# Mutating a minibinder against an anaerobic sulfatase-maturating enzyme

The target is an anaerobic sulfatase-maturating enzyme from Planctomycetota.

Target sequence: MNPFSLLVKPAGPDCNIACHYCFYSCKTSIFGEQKHRMSEQVLETMVRDYLRAGFEMNAIAFQGGEPTLMGLDFYKKLHKFENKYAKDGQQITNSLQTNGILLDDEWCEFLSKNGWLVGISLDGPKKYHDYYRVDKGGNGTYDRVVESIERCKRHNVQFNILVLVNNLNVQDPDEIFDFFVHEHGIKFLQFVPCVEYDEETGEVTDFSVDPEKFGSFLCRIYDRWKEYGPEKLSVRIFDSTMNYLLTRRHTNCSFAKRCDDYIVVEHNGEAYCCDFFVENNWDLGNIMEKNIADIARSEKKKAFGQRKTKLPKKCVLCRHHSICRGGCPKDRIPVNGDPVQPNYLCESYQQYFDHVVEDLKAMLTERGLLQQQG

Starting binder sequence: MDFKPLNEEFSDSPEFKELYKALENPFLQMDPSDPDDLENLKLAFNYLKEDFPKYEELTEKAFEEYIKYWEEKK

Predicted complex (target, then binder):
């Protein structure tokens, strides 16, 4: 059986802030208005059955609304179950994607001591971050997030910064680079494009990133990264592109051939195919009723993964076909409900790959990591 | 991959040069042993016949040559 990872949403759609661009907060229509908290019984079943699938490498990523709402005791119970069910030779990677607001000294000590990989959401300088990422009272969260990042540094927490690139922060990549790299000493960055659709109009929202500007943004960040020193800074899309050039495999699922690397486990044990497709059509069943390995092997999960391989003419004939694979299906615009159009970000990826691929090949060849091609 | 379609039968036509470059792209990027890549390769081929109708028979020959070459290499 091919390995898979878990994307776990232990607090469902619940969050302690009210981000204007959040795609997940609307899921109360599926899960109800009550507080959503994963029970100890669901947690134990998930961990037990996942580890009993027998993989050498096991990845459990906690996110959703805000996973820190579960409190530290929940994650201590997670470690108790991991220790109970892990067999000799199994390795477990625990990761947390968080808004950072609740990361106090006790949290940071726990995360550092237990080797967690932490992603912290920060959109850039205060003017960009606080425009969209506000608390429930409408106040900015920037100062609290930056304080939490400094606290993570003091405790030696392993963390990266996830930047949601939107209509505002896309406009000045030099300011964004200087802010993260030079002002705050960030060594691990992930840029995720903001693409959301208005359900009433079917059009892209005003806060979504413009494709031409996102392409220009990535190209300029690449130039700054190369000048700064590629060994000094990790940028996820550049790392994924280099890994593709070396192994023909991306580490970023947006550019993978198929969507089959992970399953989603919700607070109530319901399993889904993908983080962006927590909806009734892609419900895989409940882990309390079916073994999680059987859920991951299901025909429905396979069909979901194969869906990405159905590409429009432009992608089928594209010079970047194998490295791009049409991008994430979430961003492929449907026509009459049929996702036959190119990705909304197609222009972005054309600009990006045109700009970086040959340069990265040359860099990798010069460093003896890639054989020179005739 | 050593495969070159059509044995480089040259034409100075810009249309032929465009077709020939496009024929190399699908063959170089797709693995016909993967069913999903094979399906996309067949779609690419049909699109090229539609886009270059003057060369429809050459395009069909190129596809047959690629599939035969790949089957023999397997």
């Amino acid at each position: 059986m091919n390995p898979f990872s878990l994307l776990v949403k232990p607090a469902g759609p619940d969050c302690n802030i009210a981000c204007h661009y959040c795609f997940y907060s609307c899921k109360t229509s599926i899960f109800g208005e009550q507080k959503h908290r994963m029970s100890e019984q669901v947690l134990e079943t998930m961990v037990r059955d996942y580890l009993r699938a027998g993989f050498e490498m096991n990845a459990i990523a906690f996110q959703g609304g805000e996973p820190t709402l579960m409190g530290l005791d929940f994650y201590k119970k997670l470690h108790k179950f991991e220790n109970k069910y892990a067999k000799d030779g199994q390795q477990i990677t625990n990761s947390l994607q968080t808004n950072g607001i609740l990361l106090d000294d006790e949290w940071c000590e726990f995360l550092s001591k237990n080797g967690w990989l932490v992603g912290i959401s920060l959109d850039g300088p205060k003017k960009y971050h606080d425009y969209y990422r506000v608390d429930k009272g409408g106040n900015g969260t920037y100062d609290r997030v930056v304080e939490s990042i400094e606290r993570c540094k003091r405790h030696n927490v392993q963390f990266n910064i996830l930047v949601l690139v939107n209509n505002l922060n896309v406009q000045d990549p030099d300011e964004i680079f200087d802010f993260f790299v030079h002002e705050h000493g960030i060594k691990f960055l992930q840029f995720v494009p903001c693409v959301e659709y208005d359900e009433e109009t079917g059009e892209v929202t005003d806060f979504s990133v413009d494709p031409e500007k996102f392409g220009s943004f990535l190209c300029r960040i690449y130039d700054r990264w190369k000048e700064y020193g590629p060994e000094k800074l990790s940028v996820r899309i550049f790392d994924s592109t280099m890994n593709y050039l070396l192994t023909r495999r991306h580490t970023n699922c947006s550019f993978a051939k198929r969507c089959d690397d992970y399953i989603v486990v919700e607070h109530n044990g319901e399993a889904y195919c993908c983080d962006f497709f927590v909806e009734n059509n892609w419900d895989l069943g409940n882990i309390m009723e079916k073994n999680i390995a059987d859920i991951a092997r299901s025909e429905k999960k396979k069909a979901f993964g194969q869906r990405k391989t159905k590409l429009p003419k432009k992608c089928v004939l594209c010079r970047h076909h194998s490295i791009c694979r049409g991008g994430c299906p979430k961003d492929r615009i449907p026509v009459n409900g049929d996702p036959v159009q190119p990705n909304y970000l197609c222009e972005s990826y054309q600009q990006y790959f045109d700009h970086v691929v040959e340069d990265l090949k040359a860099m990798l060849t010069e460093r003896g990591l890639l054989q020179q091609q005739g | 991959m050593d495969f070159k379609p059509l044995n480089e039968e040259f034409s100075d036509s810009p249309e032929f040069k465009e077709l020939y470059k496009a024929l190399e792209n699908p063959f170089l990027q797709m693995d016909p042993s993967d069913p999903d890549d094979l399906e996309n390769l067949k779609l690419a081929f049909n699109y090229l016949k539609e886009d270059f109708p003057k060369y429809e028979e050459l395009t069909e020959k190129a596809f047959e040559e690629y599939i035969k070459y790949w089957e023999e290499k397997k």

All structures and binding effects here are computed predictions, not measurements.

## What happens with glutamine in place of the binder's Asp37 and aspartate in place of Glu39?

The variant scores below the parent sequence, here the starting binder, and is dropped. Asp37 forms salt bridges with the target's Lys257 and Arg325, whereas neutral glutamine finds no lasting partner. Neither side chain at position 39 keeps a contact. The binder also shifts, moving its Asn40 from the target's Thr309 to His321. The lost charge is a likely cause, though the mutations are not tested separately.

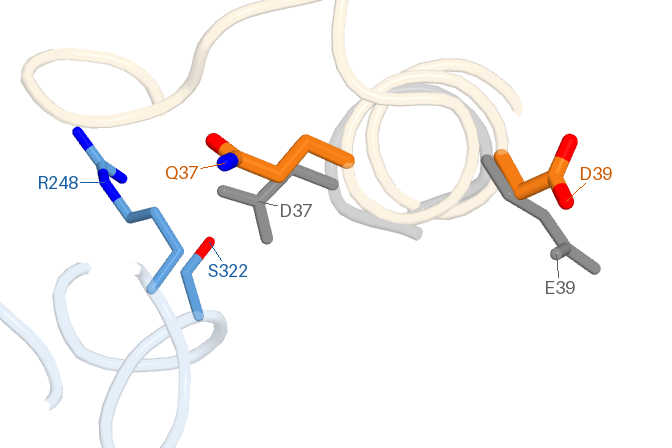
Glutamine in place of Asp37 and aspartate in place of Glu39, with the old binder overlaid on the new pose, old side chains gray, new ones orange, and target Arg248 and Ser322 blue. Here and below, any dashes link polar atoms that lie close in one sampled model; some don't hold up in repeat predictions, and the text doesn't count them.

## What do isoleucine in place of Asn25 and histidine in place of Met30 do?

Together they are predicted to be helpful, and both enter the parent sequence. Asn25 only grazes the target's Arg319, while isoleucine rests against Leu317, Cys318 and Arg319. Histidine keeps methionine's contacts with target Val316 and His321 and adds a hydrogen bond to the Val316 backbone. The gain may come from broader nonpolar packing, the new bond or both.

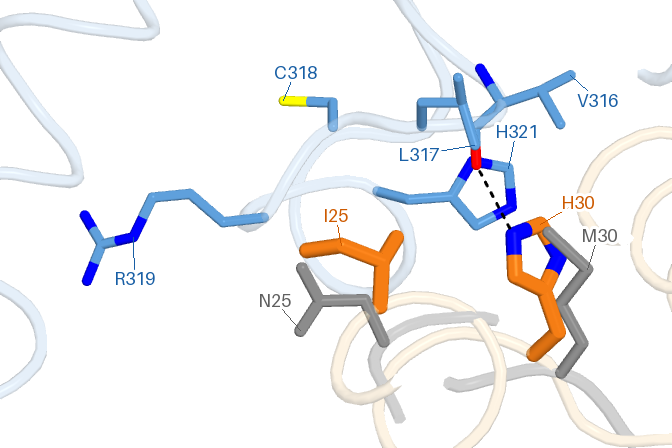
Isoleucine in place of Asn25 and histidine in place of Met30, with target Val316, Leu317, Cys318, Arg319 and His321.

## How does the binder fare with phenylalanine in place of Leu43 and leucine in place of Ala44?

It scores far below the parent sequence, which is kept. Both original residues brush the target's Val316, and Ala44 also skims Leu317. The variant cannot be placed reliably on the target, so its contacts are unknown. Two larger side chains may crowd this face of helix 3.

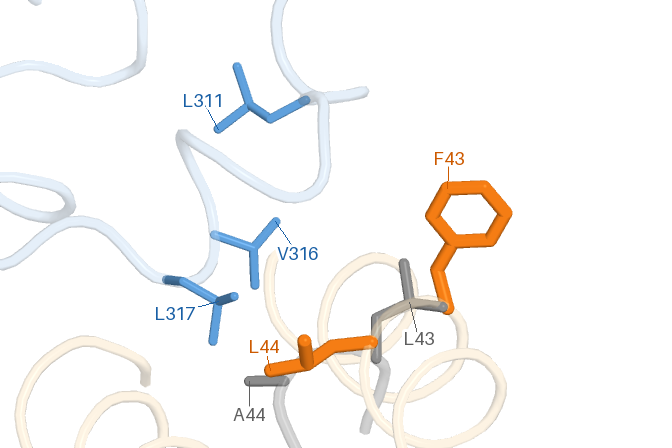
Phenylalanine in place of Leu43 and leucine in place of Ala44, with target Leu311, Val316 and Leu317.

## What about glutamate in place of Asp34 and tyrosine in place of Asp51?

The pair is predicted to be very harmful and is discarded. Asp34 pairs with the target's Lys257 and Arg258, but the longer glutamate holds only Lys257. Tyrosine lies against target Lys313 and hydrogen-bonds to it, giving up the salt bridge that Asp51 makes. A neutral ring may be a poor substitute for an acid beside this lysine.

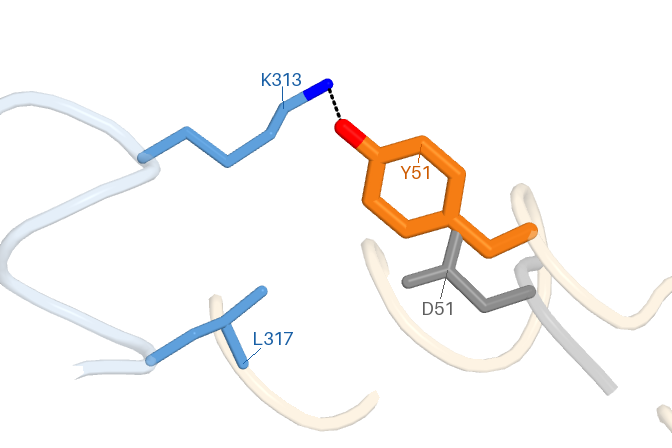
Tyrosine in place of Asp51, with target Lys313 and Leu317.

## What follows from glycine in place of Ala22 and arginine in place of Lys42?

This variant scores below the parent sequence and is set aside. Neither position holds the target, before or after. Elsewhere, binder Glu39 gains a salt bridge to target Lys310, while binder His30 and Tyr47 lose packing against Val316 and Leu317, respectively. Flexible glycine might loosen helix 2.

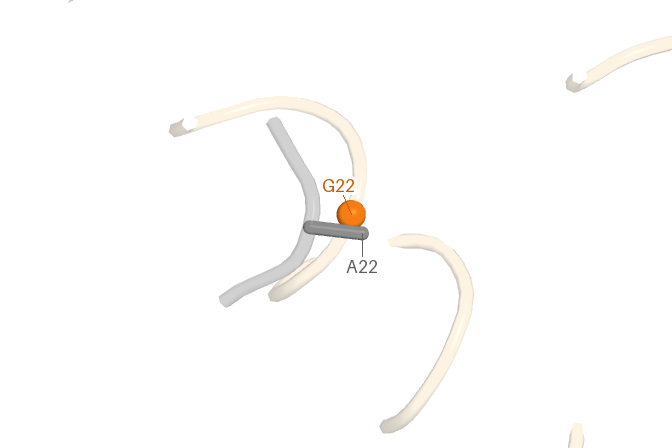
Glycine in place of Ala22, with no target residue close enough to draw.

## How do leucine in place of Phe3 and phenylalanine in place of Leu41 perform?

The variant scores above the parent sequence and replaces it. The contacts do not explain why, since neither position engages the target in either form. Binder Asp34 even loses its salt bridge to target Arg258, which suggests that this bridge is dispensable.

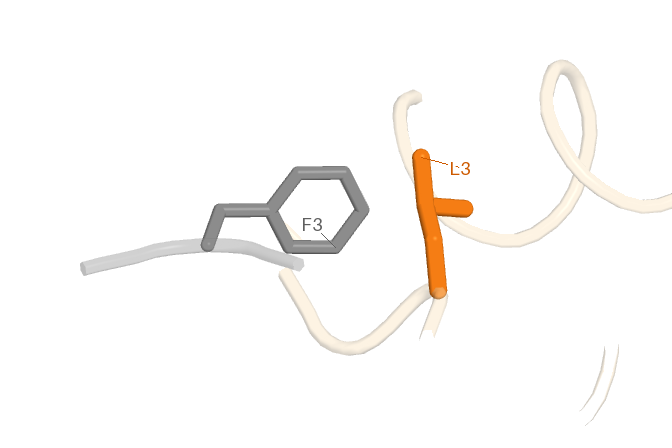
Leucine in place of Phe3, with the old binder overlaid on the new pose and no target residue nearby.

## What comes of valine in place of Pro26 and aspartate in place of Leu28?

These mutations are predicted to be harmless, but bring no gain and are not kept. Unlike proline, valine just reaches the target's Leu317, while position 28 stays uninvolved. Binder Ile25 loses its packing against target Leu317 and Cys318, and binder Asp37 gains a hydrogen bond to His321, so the changes may cancel.

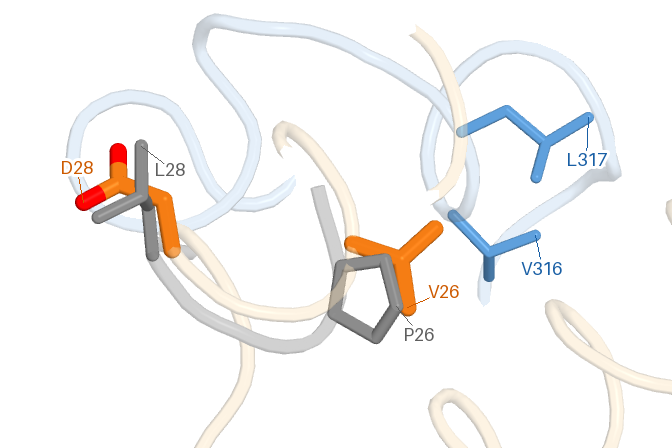
Valine in place of Pro26 and aspartate in place of Leu28, with target Val316 and Leu317.

## What is the effect of aspartate in place of Glu64 and arginine in place of Lys74?

The variant scores about level with the parent sequence, which stays. Both mutations preserve charge at positions with no lasting target contact before or after, which fits the outcome.

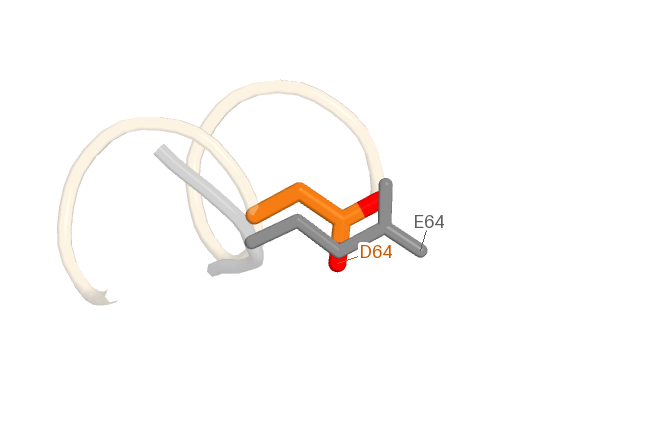
Aspartate in place of Glu64, with no target residue in range.

## How does the binder respond to aspartate in place of Gln29 and leucine in place of Asn40?

It scores far below the parent sequence, and neither mutation is kept. Gln29 hydrogen-bonds to the target backbone at Arg319, His321 and Ser322. Aspartate, shorter and lacking an amide to donate hydrogen bonds, pairs with target Arg248 instead. Leucine sits against target Val316 and His321 but cannot reproduce Asn40's bond to the Thr309 backbone. Binder His30 also lets go of Val316. The new contacts apparently cannot replace the backbone bonds.

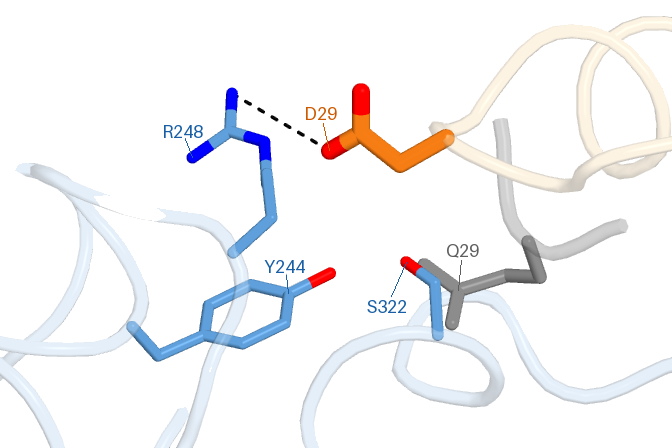
Aspartate in place of Gln29, with the old binder overlaid on the new pose beside target Tyr244, Arg248 and Ser322.

## What do histidine in place of Leu43 and isoleucine in place of Ala44 change?

They are predicted to be very harmful, so the parent sequence stands. Histidine gives up leucine's light touch on the target's Val316, while isoleucine meets that valine more fully than alanine does. As with the earlier pair here, added bulk may fit poorly, although either position could be responsible.

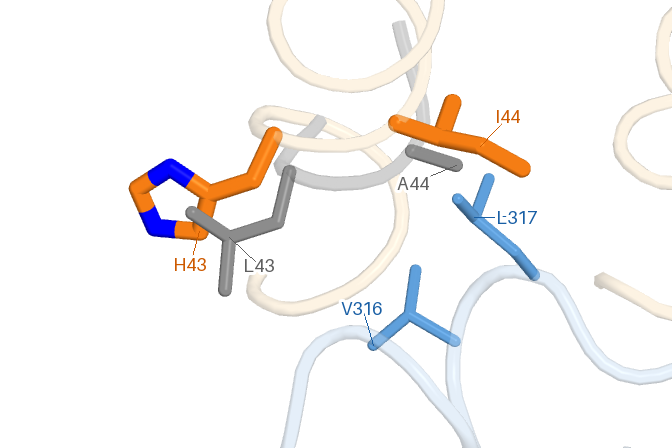
Histidine in place of Leu43 and isoleucine in place of Ala44, with target Val316 and Leu317.

## Where do isoleucine in place of Leu23 and aspartate in place of Glu65 leave the binder?

It scores below the parent sequence, and the pair is dropped. Neither the old nor the new residues hold the target, so contacts offer no explanation. Both replacements favor helices less than the originals, which might matter.

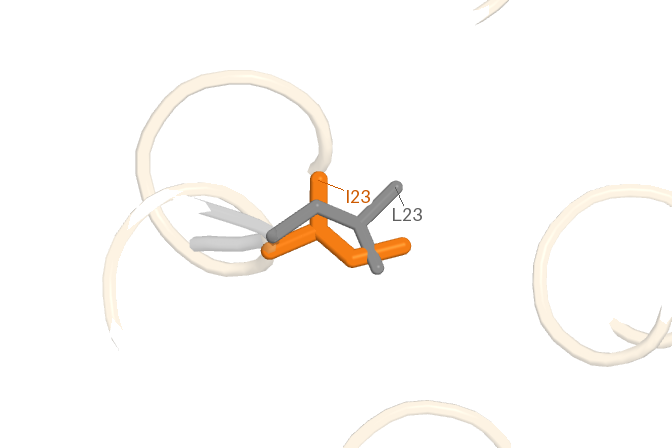
Isoleucine in place of Leu23, with no target residue near enough to show.

## What happens with aspartate in place of Gln29 and methionine in place of Ala44?

This combination is predicted to be very harmful and is not carried forward. Aspartate again trades glutamine's backbone hydrogen bonds for a salt bridge with the target's Arg248. Methionine leans on target Val316, which alanine only brushes. The binder shifts, and its Ile25 comes away from Leu317, Cys318 and Arg319. Both Asp29 variants fare very poorly, pointing to glutamine's importance without isolating it.

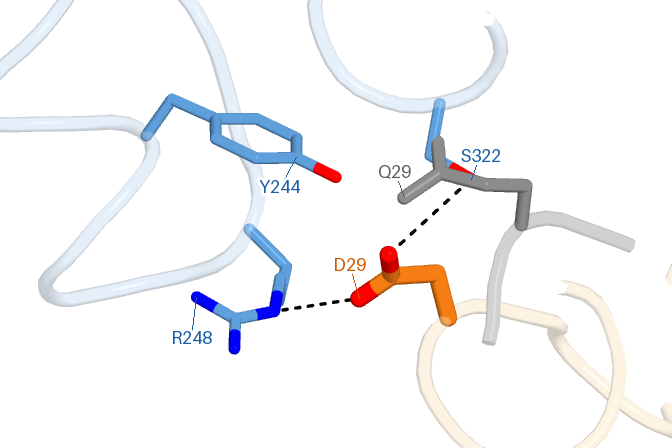
Aspartate in place of Gln29, with target Tyr244, Arg248 and Ser322 and the old binder superimposed on the new pose.

## How do tyrosine in place of Gln29 and glutamate in place of Tyr47 fare?

The variant scores below the parent sequence and is left behind. Tyrosine at position 29 still touches the target's Arg319 but makes none of glutamine's hydrogen bonds. Tyr47 spans target Lys313, Val316 and Leu317, whereas glutamate meets only Lys313, forming a salt bridge. That charge pair seems not to offset the lost bonds and nonpolar contact.

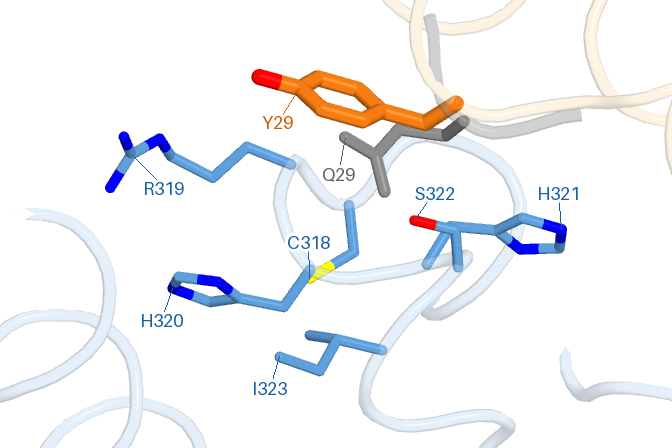
Tyrosine in place of Gln29, with the target stretch from Cys318 to Ile323.

## What about phenylalanine in place of His30 and isoleucine in place of Leu58?

The pair is predicted to be harmless, though no improvement, and the parent sequence is retained. Phenylalanine covers the target's Val316 and His321 as histidine does, without the backbone hydrogen bond. Position 58 remains out of contact, and binder Gln29 adds packing against target Ser322. Packing may therefore matter more than the hydrogen bond at position 30.

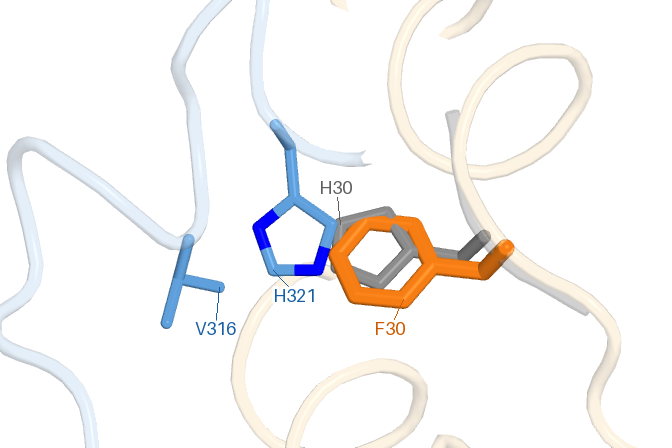
Phenylalanine in place of His30, with target Val316 and His321.

## What results from leucine in place of Asp37 and tryptophan in place of Tyr47?

The variant scores far below the parent sequence and is rejected. Leucine rests on the target's His321 and forfeits Asp37's salt bridge to Arg325, which binder Asp34 takes up. Tryptophan keeps tyrosine's contacts with target Lys313 and Val316 but not Leu317, and binder His30 loses its hold on Val316 and His321. Both the missing charge and the larger ring could contribute.

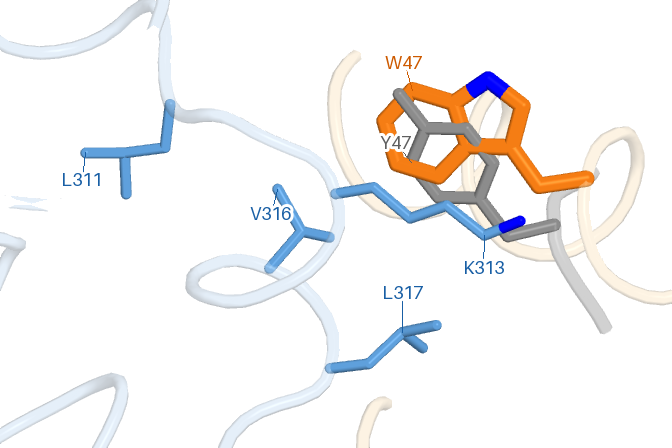
Tryptophan in place of Tyr47, with target Leu311, Lys313, Val316 and Leu317.

## Which design scores best overall?

The best carries isoleucine in place of Asn25, histidine in place of Met30, leucine in place of Phe3 and phenylalanine in place of Leu41. It scores far above the starting binder, and its interface is predicted with confidence.

Final binder sequence: MDLKPLNEEFSDSPEFKELYKALEIPFLQHDPSDPDDLENFKLAFNYLKEDFPKYEELTEKAFEEYIKYWEEKK

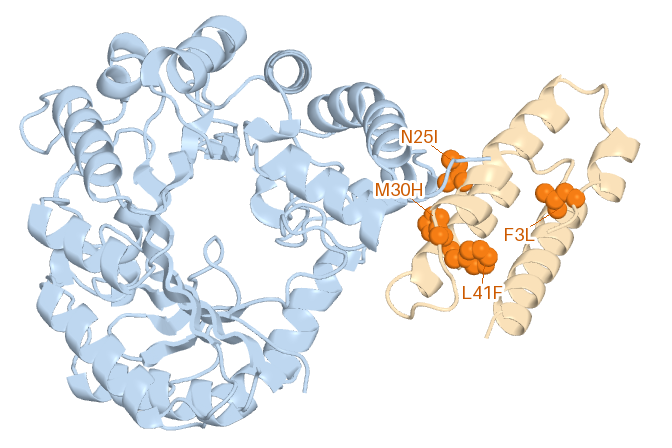
The final complex, with the target pale blue, the binder pale orange and side chains that differ from the start as orange spheres.

## What does this target want from a binder?

The predictions favor nonpolar cover over the target's stretch from Val316 to His321. The binder supplies it through Ile25, Tyr47, Leu48 and a ring at position 30, where histidine and phenylalanine seem comparable. They also favor amides that hydrogen-bond to the target backbone: binder Gln29 at Arg319, His321 and Ser322, and binder Asn40 at Thr309. Around these contacts, the binder's Asp34, Asp36, Asp37 and Asp51 meet the target's positively charged Lys257, Arg258, Arg325 and Lys313, respectively.

The predictions disfavor variants that replace binder Gln29 or Tyr47, remove the charge at 37 or 51, or enlarge Ala44, even when new contacts appear. Mutations away from the interface can move the outcome either way. Because every variant pairs two mutations, each preference for a single position remains an inference.